# Fitting a nanobody to CbpM, swap by swap

CbpM is a chaperone modulatory protein from *Coxiella burnetii*. The site considered here is a mostly helical surface where hydrophobic side chains lie among charged ones.

The target sequence: MTKQIIKGIIIERSSPLKIDELSQAVHLRREIIIEMVEHRLIEPEGSSPTSWKFDNVCLKRAKIAASFYRDLEINMPGIAIALDLLDKIEHLEQRLRTLERFENQE

The starting nanobody: QVQLQESGGGLVQPGGSLRLSCAASGFTFNFLLMSWVRQAPGEGREWVSFINVRVGPAYYADSVKGRFTIARDNVKNTLYLLMDSLKSDDTAVYYCAKAERILDFSLRFYWGQGTQVTVSS

Here is the predicted structure of the unmutated complex.
Amino acid sequence: MTKQIIKGIIIERSSPLKIDELSQAVHLRREIIIEMVEHRLIEPEGSSPTSWKFDNVCLKRAKIAASFYRDLEINMPGIAIALDLLDKIEHLEQRLRTLERFENQE
Amino acid sequence: QVQLQESGGGLVQPGGSLRLSCAASGFTFNFLLMSWVRQAPGEGREWVSFINVRVGPAYYADSVKGRFTIARDNVKNTLYLLMDSLKSDDTAVYYCAKAERILDFSLRFYWGQGTQVTVSS
């Protein structure tokens, strides 16, 4: 599932996913989702796979992790580093866009 | 067409050095993340290094930290992996990979055909 989902404020937990729903959304087996949690790629609420709830932040990270896992076949520690780098890139790009708006406002 | 082509591999003795190159063509925009990945015979792929192409922090797998250096030449659109103090465990096919953001929260990956590095005495 690749969604242009968020037109406004992201409301966490408005539609949390269970593990099977996340598994379907990112097209990975349940066992791989568990592995992602074990390596802290995603951090759901709940104490066990059957009780885990995955919010929109988890879904975004899981989609990116799934791309690295399927397409590059990289191990979980490597995916964790890649996710952190992508987060840093996104933050820097957001700051650049904000600065460009201030420069244009005069 | 996006193309990545690795070169610079070869046979080297333990303790030796190599410089791998990854020539990029077919794209002039949006390099966000580039990486070196390796695959030893009969094994899965292991990440080696990542670099953020805009801000420059590089990251390395523990197995190569202190021995390998990733670098980029923005003028030549080329990624390098400088390998020092090579060990037999470094024997593998080395791949260059690029991640490209194409949609909200979607990535596309490109990688080359690989270059063989063999470390043996």
């Amino acid at each position: 599932m690749t969604k242009q989902i968020i037109k406004g404020i992201i409301i966490e937990r408005s539609s949390p996913l269970k593990i099977d729903e996340l598994s379907q959304a990112v097209h990975l087996r349940r066992e791989i989702i568990i592995e992602m949690v074990e390596h802290r790629l995603i951090e759901p609420e709940g104490s066990s796979p059957t009780s885990w709830k995955f919010d929109n932040v988890c879904l975004k990270r899981a989609k990116i992790a799934a791309s690295f896992y399927r397409d590059l076949e990289i191990n979980m520690p490597g995916i964790a580093i890649a996710l952190d780098l992508l987060d840093k890139i996104e933050h820097l790009e957001q700051r650049l866009r904000t600065l460009e708006r201030f420069e244009n406002q005069e | 067409q996006v193309q990545l082509q690795e070169s610079g591999g070869g046979l080297v003795q333990p303790g030796g050095s190599l410089r791998l190159s990854c020539a990029a063509s077919g794209f002039t925009f949006n390099f966000l993340l580039m990486s070196w990945v390796r695959q030893a015979p009969g094994e899965g792929r292991e990440w080696v290094s990542f670099i953020n192409v805009r801000v420059g922090p590089a990251y390395y797998a523990d197995s190569v930290k202190g021995r390998f250096t990733i670098a980029r030449d923005n003028v030549k659109n080329t990624l390098y992996l400088l390998m020092d103090s090579l060990k037999s465990d470094d024997t593998a096919v080395y791949y260059c990979a690029k991640a490209e953001r194409i949609l909200d929260f979607s990535l596309r990956f490109y990688w080359g055909q690989g270059t063989q590095v063999t470390v043996s005495s």

Each step made one or more swaps in the template, the best design so far, and ranked the variant against it. All structures and binding outcomes were computational estimates, and none was measured. Numbering runs sequentially along each chain and follows no antibody scheme.

## 1. D104E

D104E left the ranking about where it was, so the starting design remained the template. The swap lengthened an acidic side chain in the binder's CDR3 loop by one carbon. Neither version could be placed reliably on CbpM, leaving no contacts to compare.

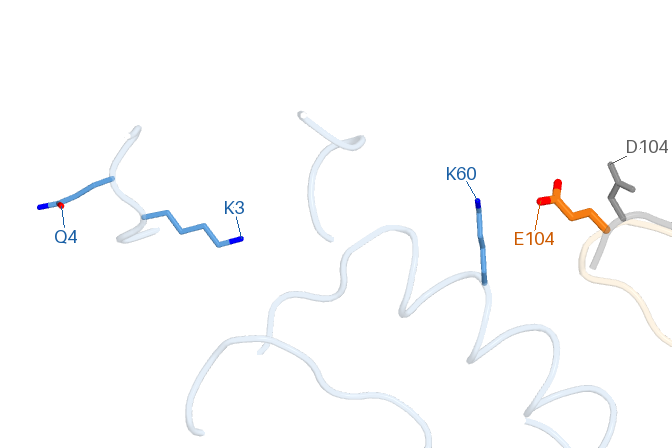
D104E is shown with target Lys3, Gln4 and Lys60, with the old side chain in gray, the new one in orange and target residues in blue. In every panel, a dashed line is a polar contact in that particular model; only those that persist from model to model count as bonds in the text.

## 2. L32E/L33M/P57K/D104L

L32E/L33M/P57K/D104L was disfavored by the calculation and dropped. Two CDR1 leucines became glutamate and methionine, a rigid CDR2 proline became lysine, and CDR3 lost a negative charge. Without a dependable pose before or after, contacts could not explain the decline.

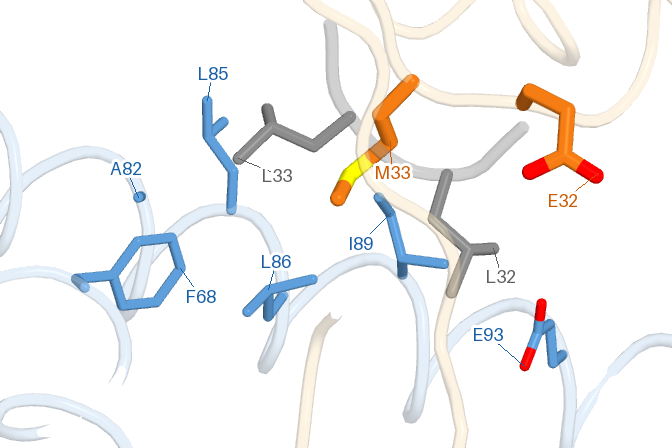
L33M and L32E appear with target Phe68, Leu85, Leu86 and Ile89.

## 3. A97M/S106H

A97M/S106H was expected to be a weaker binder, though with some doubt, and the template stayed. Both swaps enlarged small CDR3 side chains. The binder's placement was still uncertain, so there was no telling whether the added bulk met the target.

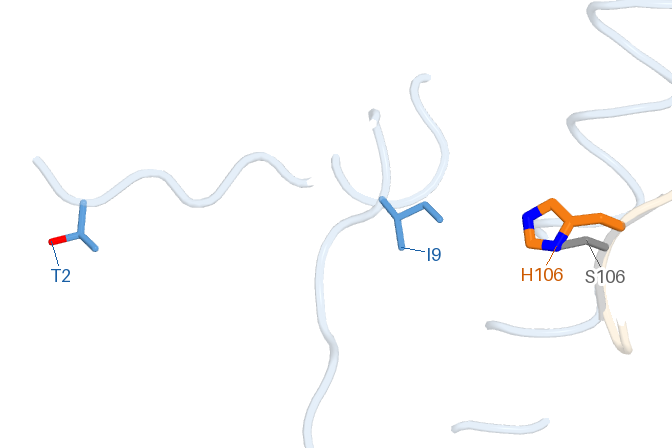
S106H is drawn with target Thr2 and Ile9.

## 4. V55I/R101L

V55I/R101L was disfavored and set aside. It added a carbon to a branched CDR2 side chain and traded a positive charge in CDR3 for a hydrophobic group. Again, no trustworthy complex was available to suggest a reason.

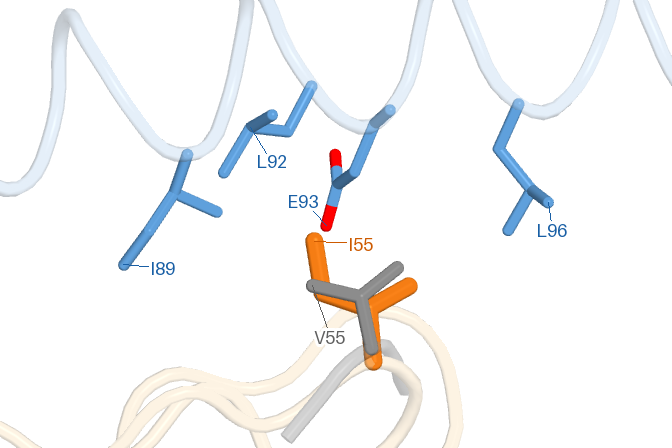
V55I is shown with target Ile89, Leu92, Glu93 and Leu96, with the old binder overlaid on the new pose.

## 5. A97V

A97V was slightly favored by the calculation and became the template. With valine at the base of CDR3, the nanobody took up a well-defined pose in which Val97 just grazed target Leu72.

So light a touch seemed unlikely to be the whole explanation. Valine's two extra methyl groups may have steadied the foot of the loop, helping other residues meet the target.

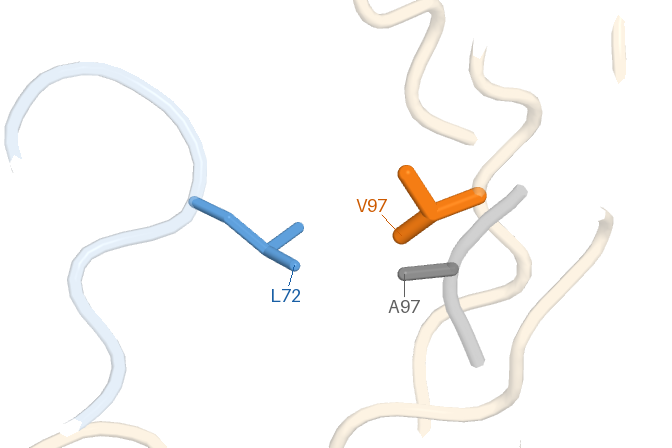
A97V appears with target Leu72.

## 6. F31T/F109H

With F31T/F109H, the nanobody was expected to bind more weakly, and both phenylalanines were kept. In the template, Phe31 in CDR1 rested against target Glu93, while Phe109 in CDR3 nestled among target Ser67, Phe68, Asp71 and Leu72.

The variant had no reliable placement. Threonine and histidine are smaller and more polar than phenylalanine, so lost packing was a plausible cause, although either swap could have been responsible.

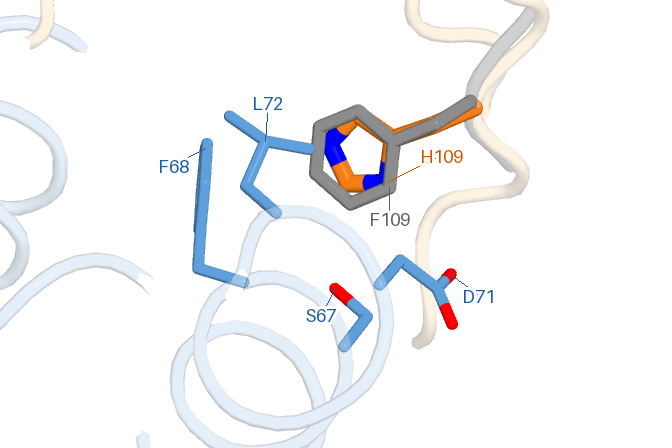
F109H is drawn with target Ser67, Phe68, Asp71 and Leu72.

## 7. R54F/R101I/L107Y/F109K

R54F/R101I/L107Y/F109K was disfavored by the calculation and went no further. Binder Arg54 in CDR2 had lain against target Leu96 and formed a salt bridge with Glu100, while binder Arg101 had paired with target Glu93. In CDR3, Leu107 had packed against target Ile64, Ser67 and Phe68 and made a backbone hydrogen bond to Ser67, beside the patch under binder Phe109.

The defined pose disappeared. Removing salt bridges and putting a lysine on a partly hydrophobic patch could both have hurt, but the effects could not be separated.

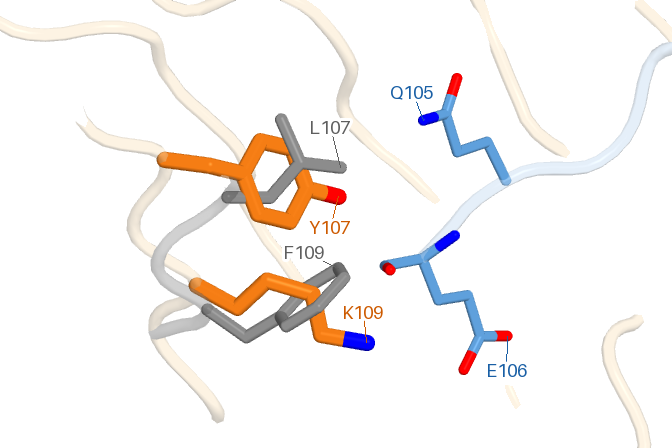
L107Y and F109K are shown with target Gln105 and Glu106, with the old binder overlaid on the new pose.

## 8. L33Y

L33Y was expected to be a weaker binder, so leucine stayed. In CDR1, Leu33 had sat against target Leu85, Leu86 and Ile89, a wholly aliphatic patch. With tyrosine, the complex was no longer predicted with confidence. The long, rigid ring and its polar hydroxyl probably fitted poorly where a compact hydrocarbon had been.

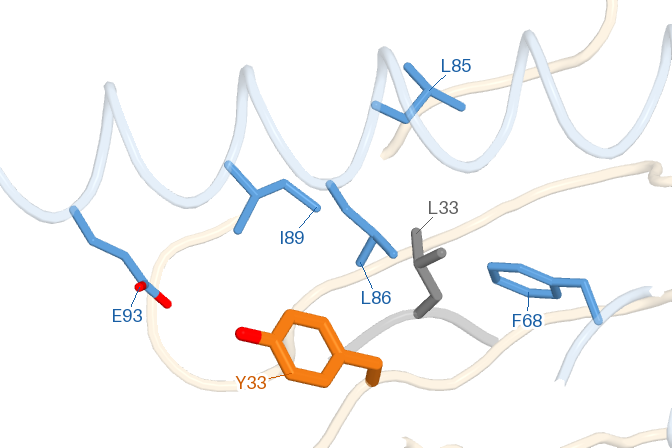
L33Y appears with target Phe68, Leu85, Leu86, Ile89 and Glu93.

## 9. F50W

F50W made little difference to the ranking and was not adopted. Phe50 in CDR2 had touched target Ala82 and Leu85. Tryptophan kept those contacts, reached target Phe68, Leu72 and Ile81, and hydrogen-bonded to the backbone of Gly78.

Elsewhere, binder Leu32 gained target Leu86 and Ile89, and binder Leu33 exchanged target Ile89 for Ala82. However, binder Phe31 and Asp104 lost touch with target Glu93 and Lys63, respectively. The larger ring apparently rearranged the interface without improving it overall.

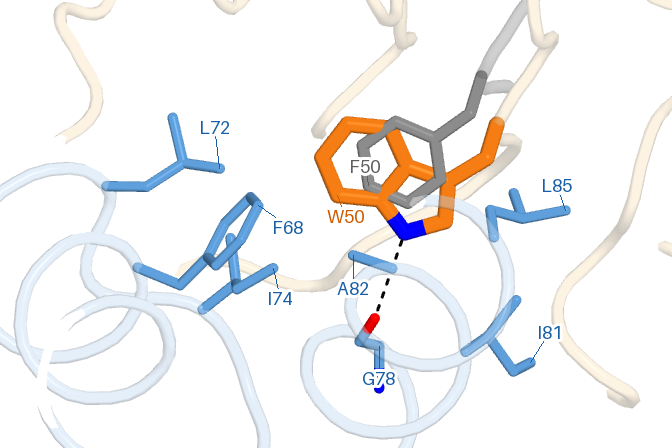
F50W is drawn with target Phe68, Leu72, Gly78, Ile81, Ala82 and Leu85.

## 10. L103E/S106L

The CDR3 pair L103E/S106L was disfavored, leaving the template unchanged. Binder Leu103 had made no consistent contact with CbpM, and Ser106 had only brushed target Lys63 and Ser67, yet the variant lost its defined pose. Those sparse contacts did not explain the result, though a change in loop shape was possible.

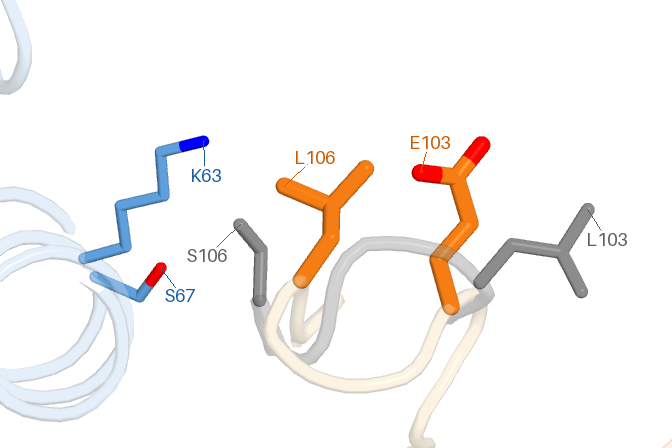
S106L and L103E appear with target Lys63 and Ser67.

## 11. L32V/N52A

L32V/N52A was expected to be a stronger binder, and both swaps joined A97V in the template. In CDR1, Leu32 had lacked a steady partner, whereas Val32 lightly touched target Ile89. In CDR2, Asn52 had packed against that same isoleucine, and Ala52 reached target Leu85 as well.

Binder framework residue Arg45 gained a hydrogen bond to the backbone of target Asp71. Binder Val55 and Tyr59 picked up target Lys88 and Ile81, respectively, while binder Leu33 lost Ile89. Smaller, nonpolar side chains may have let the loops settle against the helix, but neither swap was tested alone.

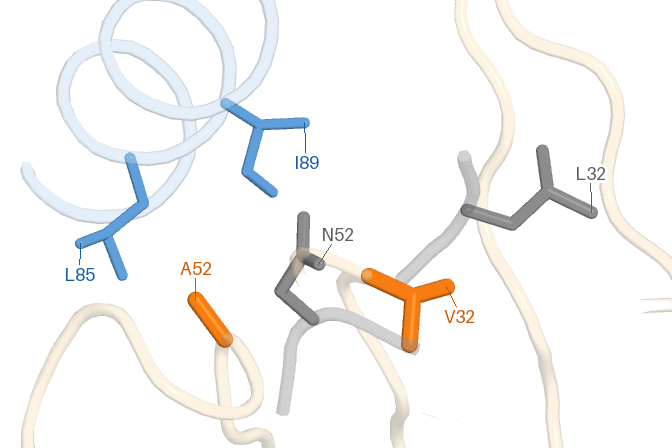
N52A and L32V are shown with target Leu85 and Ile89.

## 12. F29S/V55L/R101L/F105S

F29S/V55L/R101L/F105S came out about level with the template, which was retained. In CDR1, Ser29 hydrogen-bonded to target Glu93, where Phe29 had made no lasting contact. Binder Leu55 only skimmed target Leu85, Lys88, Ile89 and Leu92, whereas valine had packed against Lys88 and Leu92.

Binder Arg101 had by now been resting on target Leu86 and forming salt bridges with Asp87 and Glu90. Leucine gave these up for packing against Ile64 and Glu90. At binder position 105, serine kept phenylalanine's contact with target Lys60 but traded Ile64 for Lys63.

Binder Asn30, Leu33 and Trp47 also gained packing, while Arg45 lost its hydrogen bond and Phe109 left target Phe68. Gains and losses seemed to cancel.

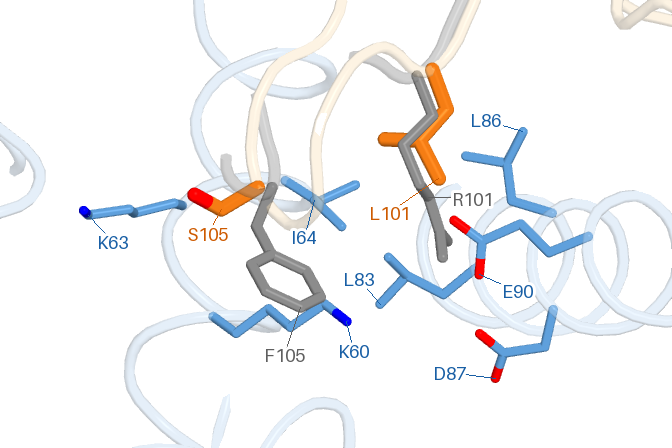
R101L and F105S are drawn with target Lys60, Lys63, Ile64, Leu86, Asp87 and Glu90.

## 13. A99I/D104E/F105S/L107V

A99I/D104E/F105S/L107V was strongly favored by the calculation, and all four CDR3 swaps entered the template. Neither Ala99 nor Asp104 had held a steady contact in the previous template. Now Ile99 packed against target Phe68, and Glu104 lay against target Lys60 and formed a salt bridge with it.

Binder Ser105 again touched target Lys60 and Lys63. Binder Val107 kept only target Ile64, giving up leucine's contacts with Ser67, Phe68 and Leu86. Farther away, binder Arg45 added a backbone hydrogen bond to target Glu73, and binder Phe50 reached target Leu72.

The new hydrophobic contact and charge pair were plausible contributors. Still, D104E alone had changed little in step 1, and F105S had been part of a tie in step 12, so any benefit from them may have depended on the surrounding residues.

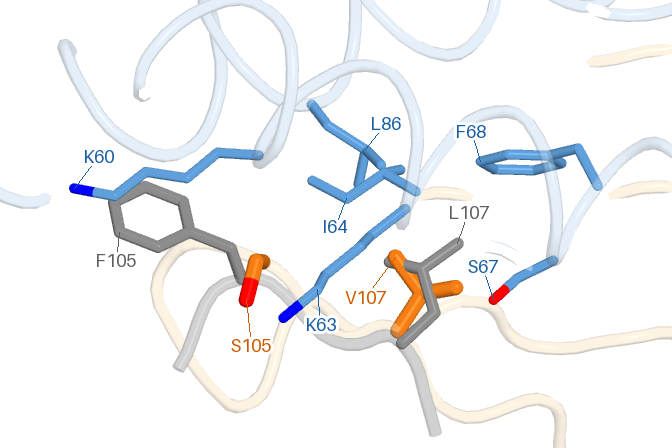
L107V and F105S appear with target Lys60, Lys63, Ile64, Ser67, Phe68 and Leu86.

## 14. F31L/L33Y/Y59F/F109M

F31L/L33Y/Y59F/F109M was expected to be a far weaker binder and was discarded. All four binder positions had been packing against the target: Phe31 on Leu92, Glu93 and Leu96; Leu33 on Leu85 and Leu86; Tyr59 in CDR2 on Ile81 and Leu85; and Phe109 on Ser67, Phe68, Asp71 and Leu72.

Although the replacements were largely hydrophobic, no convincing pose remained, suggesting that shape mattered too. L33Y had already been disfavored alone, but its share of this larger drop was unknown.

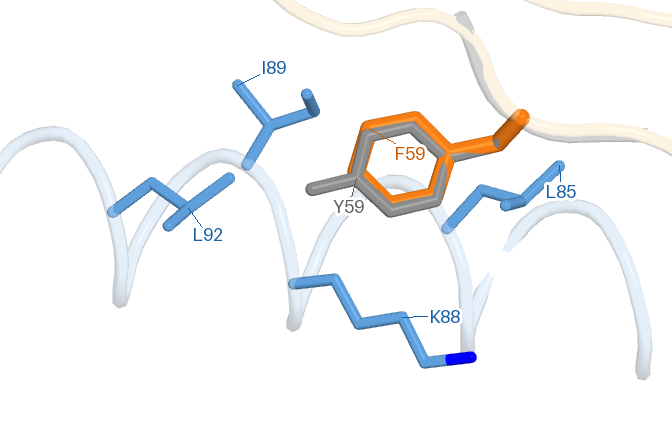
Y59F is shown with target Leu85, Lys88, Ile89 and Leu92, with the old binder overlaid on the new pose.

## What CbpM wants from a binder

The best design in the series came from step 13. It carried L32V/N52A/A97V/A99I/D104E/F105S/L107V, had a confidently predicted interface, and was expected to be a far stronger binder than the start.

Its sequence: QVQLQESGGGLVQPGGSLRLSCAASGFTFNFVLMSWVRQAPGEGREWVSFIAVRVGPAYYADSVKGRFTIARDNVKNTLYLLMDSLKSDDTAVYYCVKIERILESSVRFYWGQGTQVTVSS

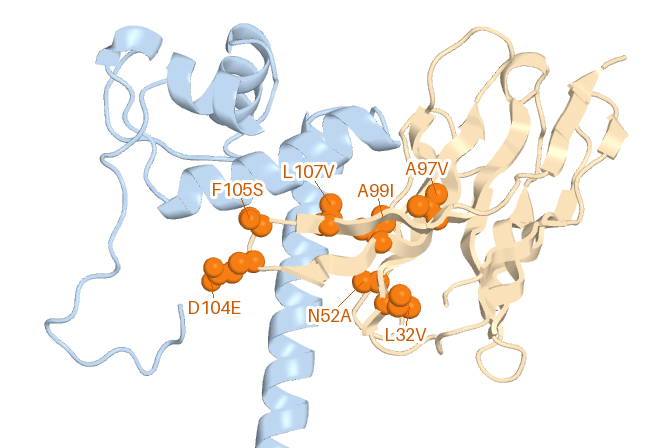
The final complex is shown with CbpM in pale blue, the nanobody in pale orange and side chains that differ from the start as orange spheres.

The predictions favored a closely fitted hydrophobic center. Binder Phe50, Ile99 and Phe109 gathered around target Phe68, with framework Trp47 and Trp111 covering nearby target Ile74 and Leu72. Binder Phe31, Leu33, Ala52, Val55 and Tyr59 followed the target helix from Ile81 to Leu96. The preferred designs combined these aromatic and aliphatic contacts with valine at binder position 97 and, as parts of grouped swaps, smaller side chains at 32, 52, 105 and 107.

Around that center, the favored design matched polar partners: binder Glu104 with target Lys60, binder Arg101 with target Asp87 and Glu90, and binder Arg45 with target Asp71 and Glu73. Arg101 appeared negotiable, since one variant without it held level.

The calculations argued against tyrosine at binder position 33 and, less directly, against replacing Phe31 or Phe109, since every combination that did so was disfavored. Tryptophan at position 50 touched more of CbpM for no predicted gain, suggesting that the fit of a side chain counted for more than its size.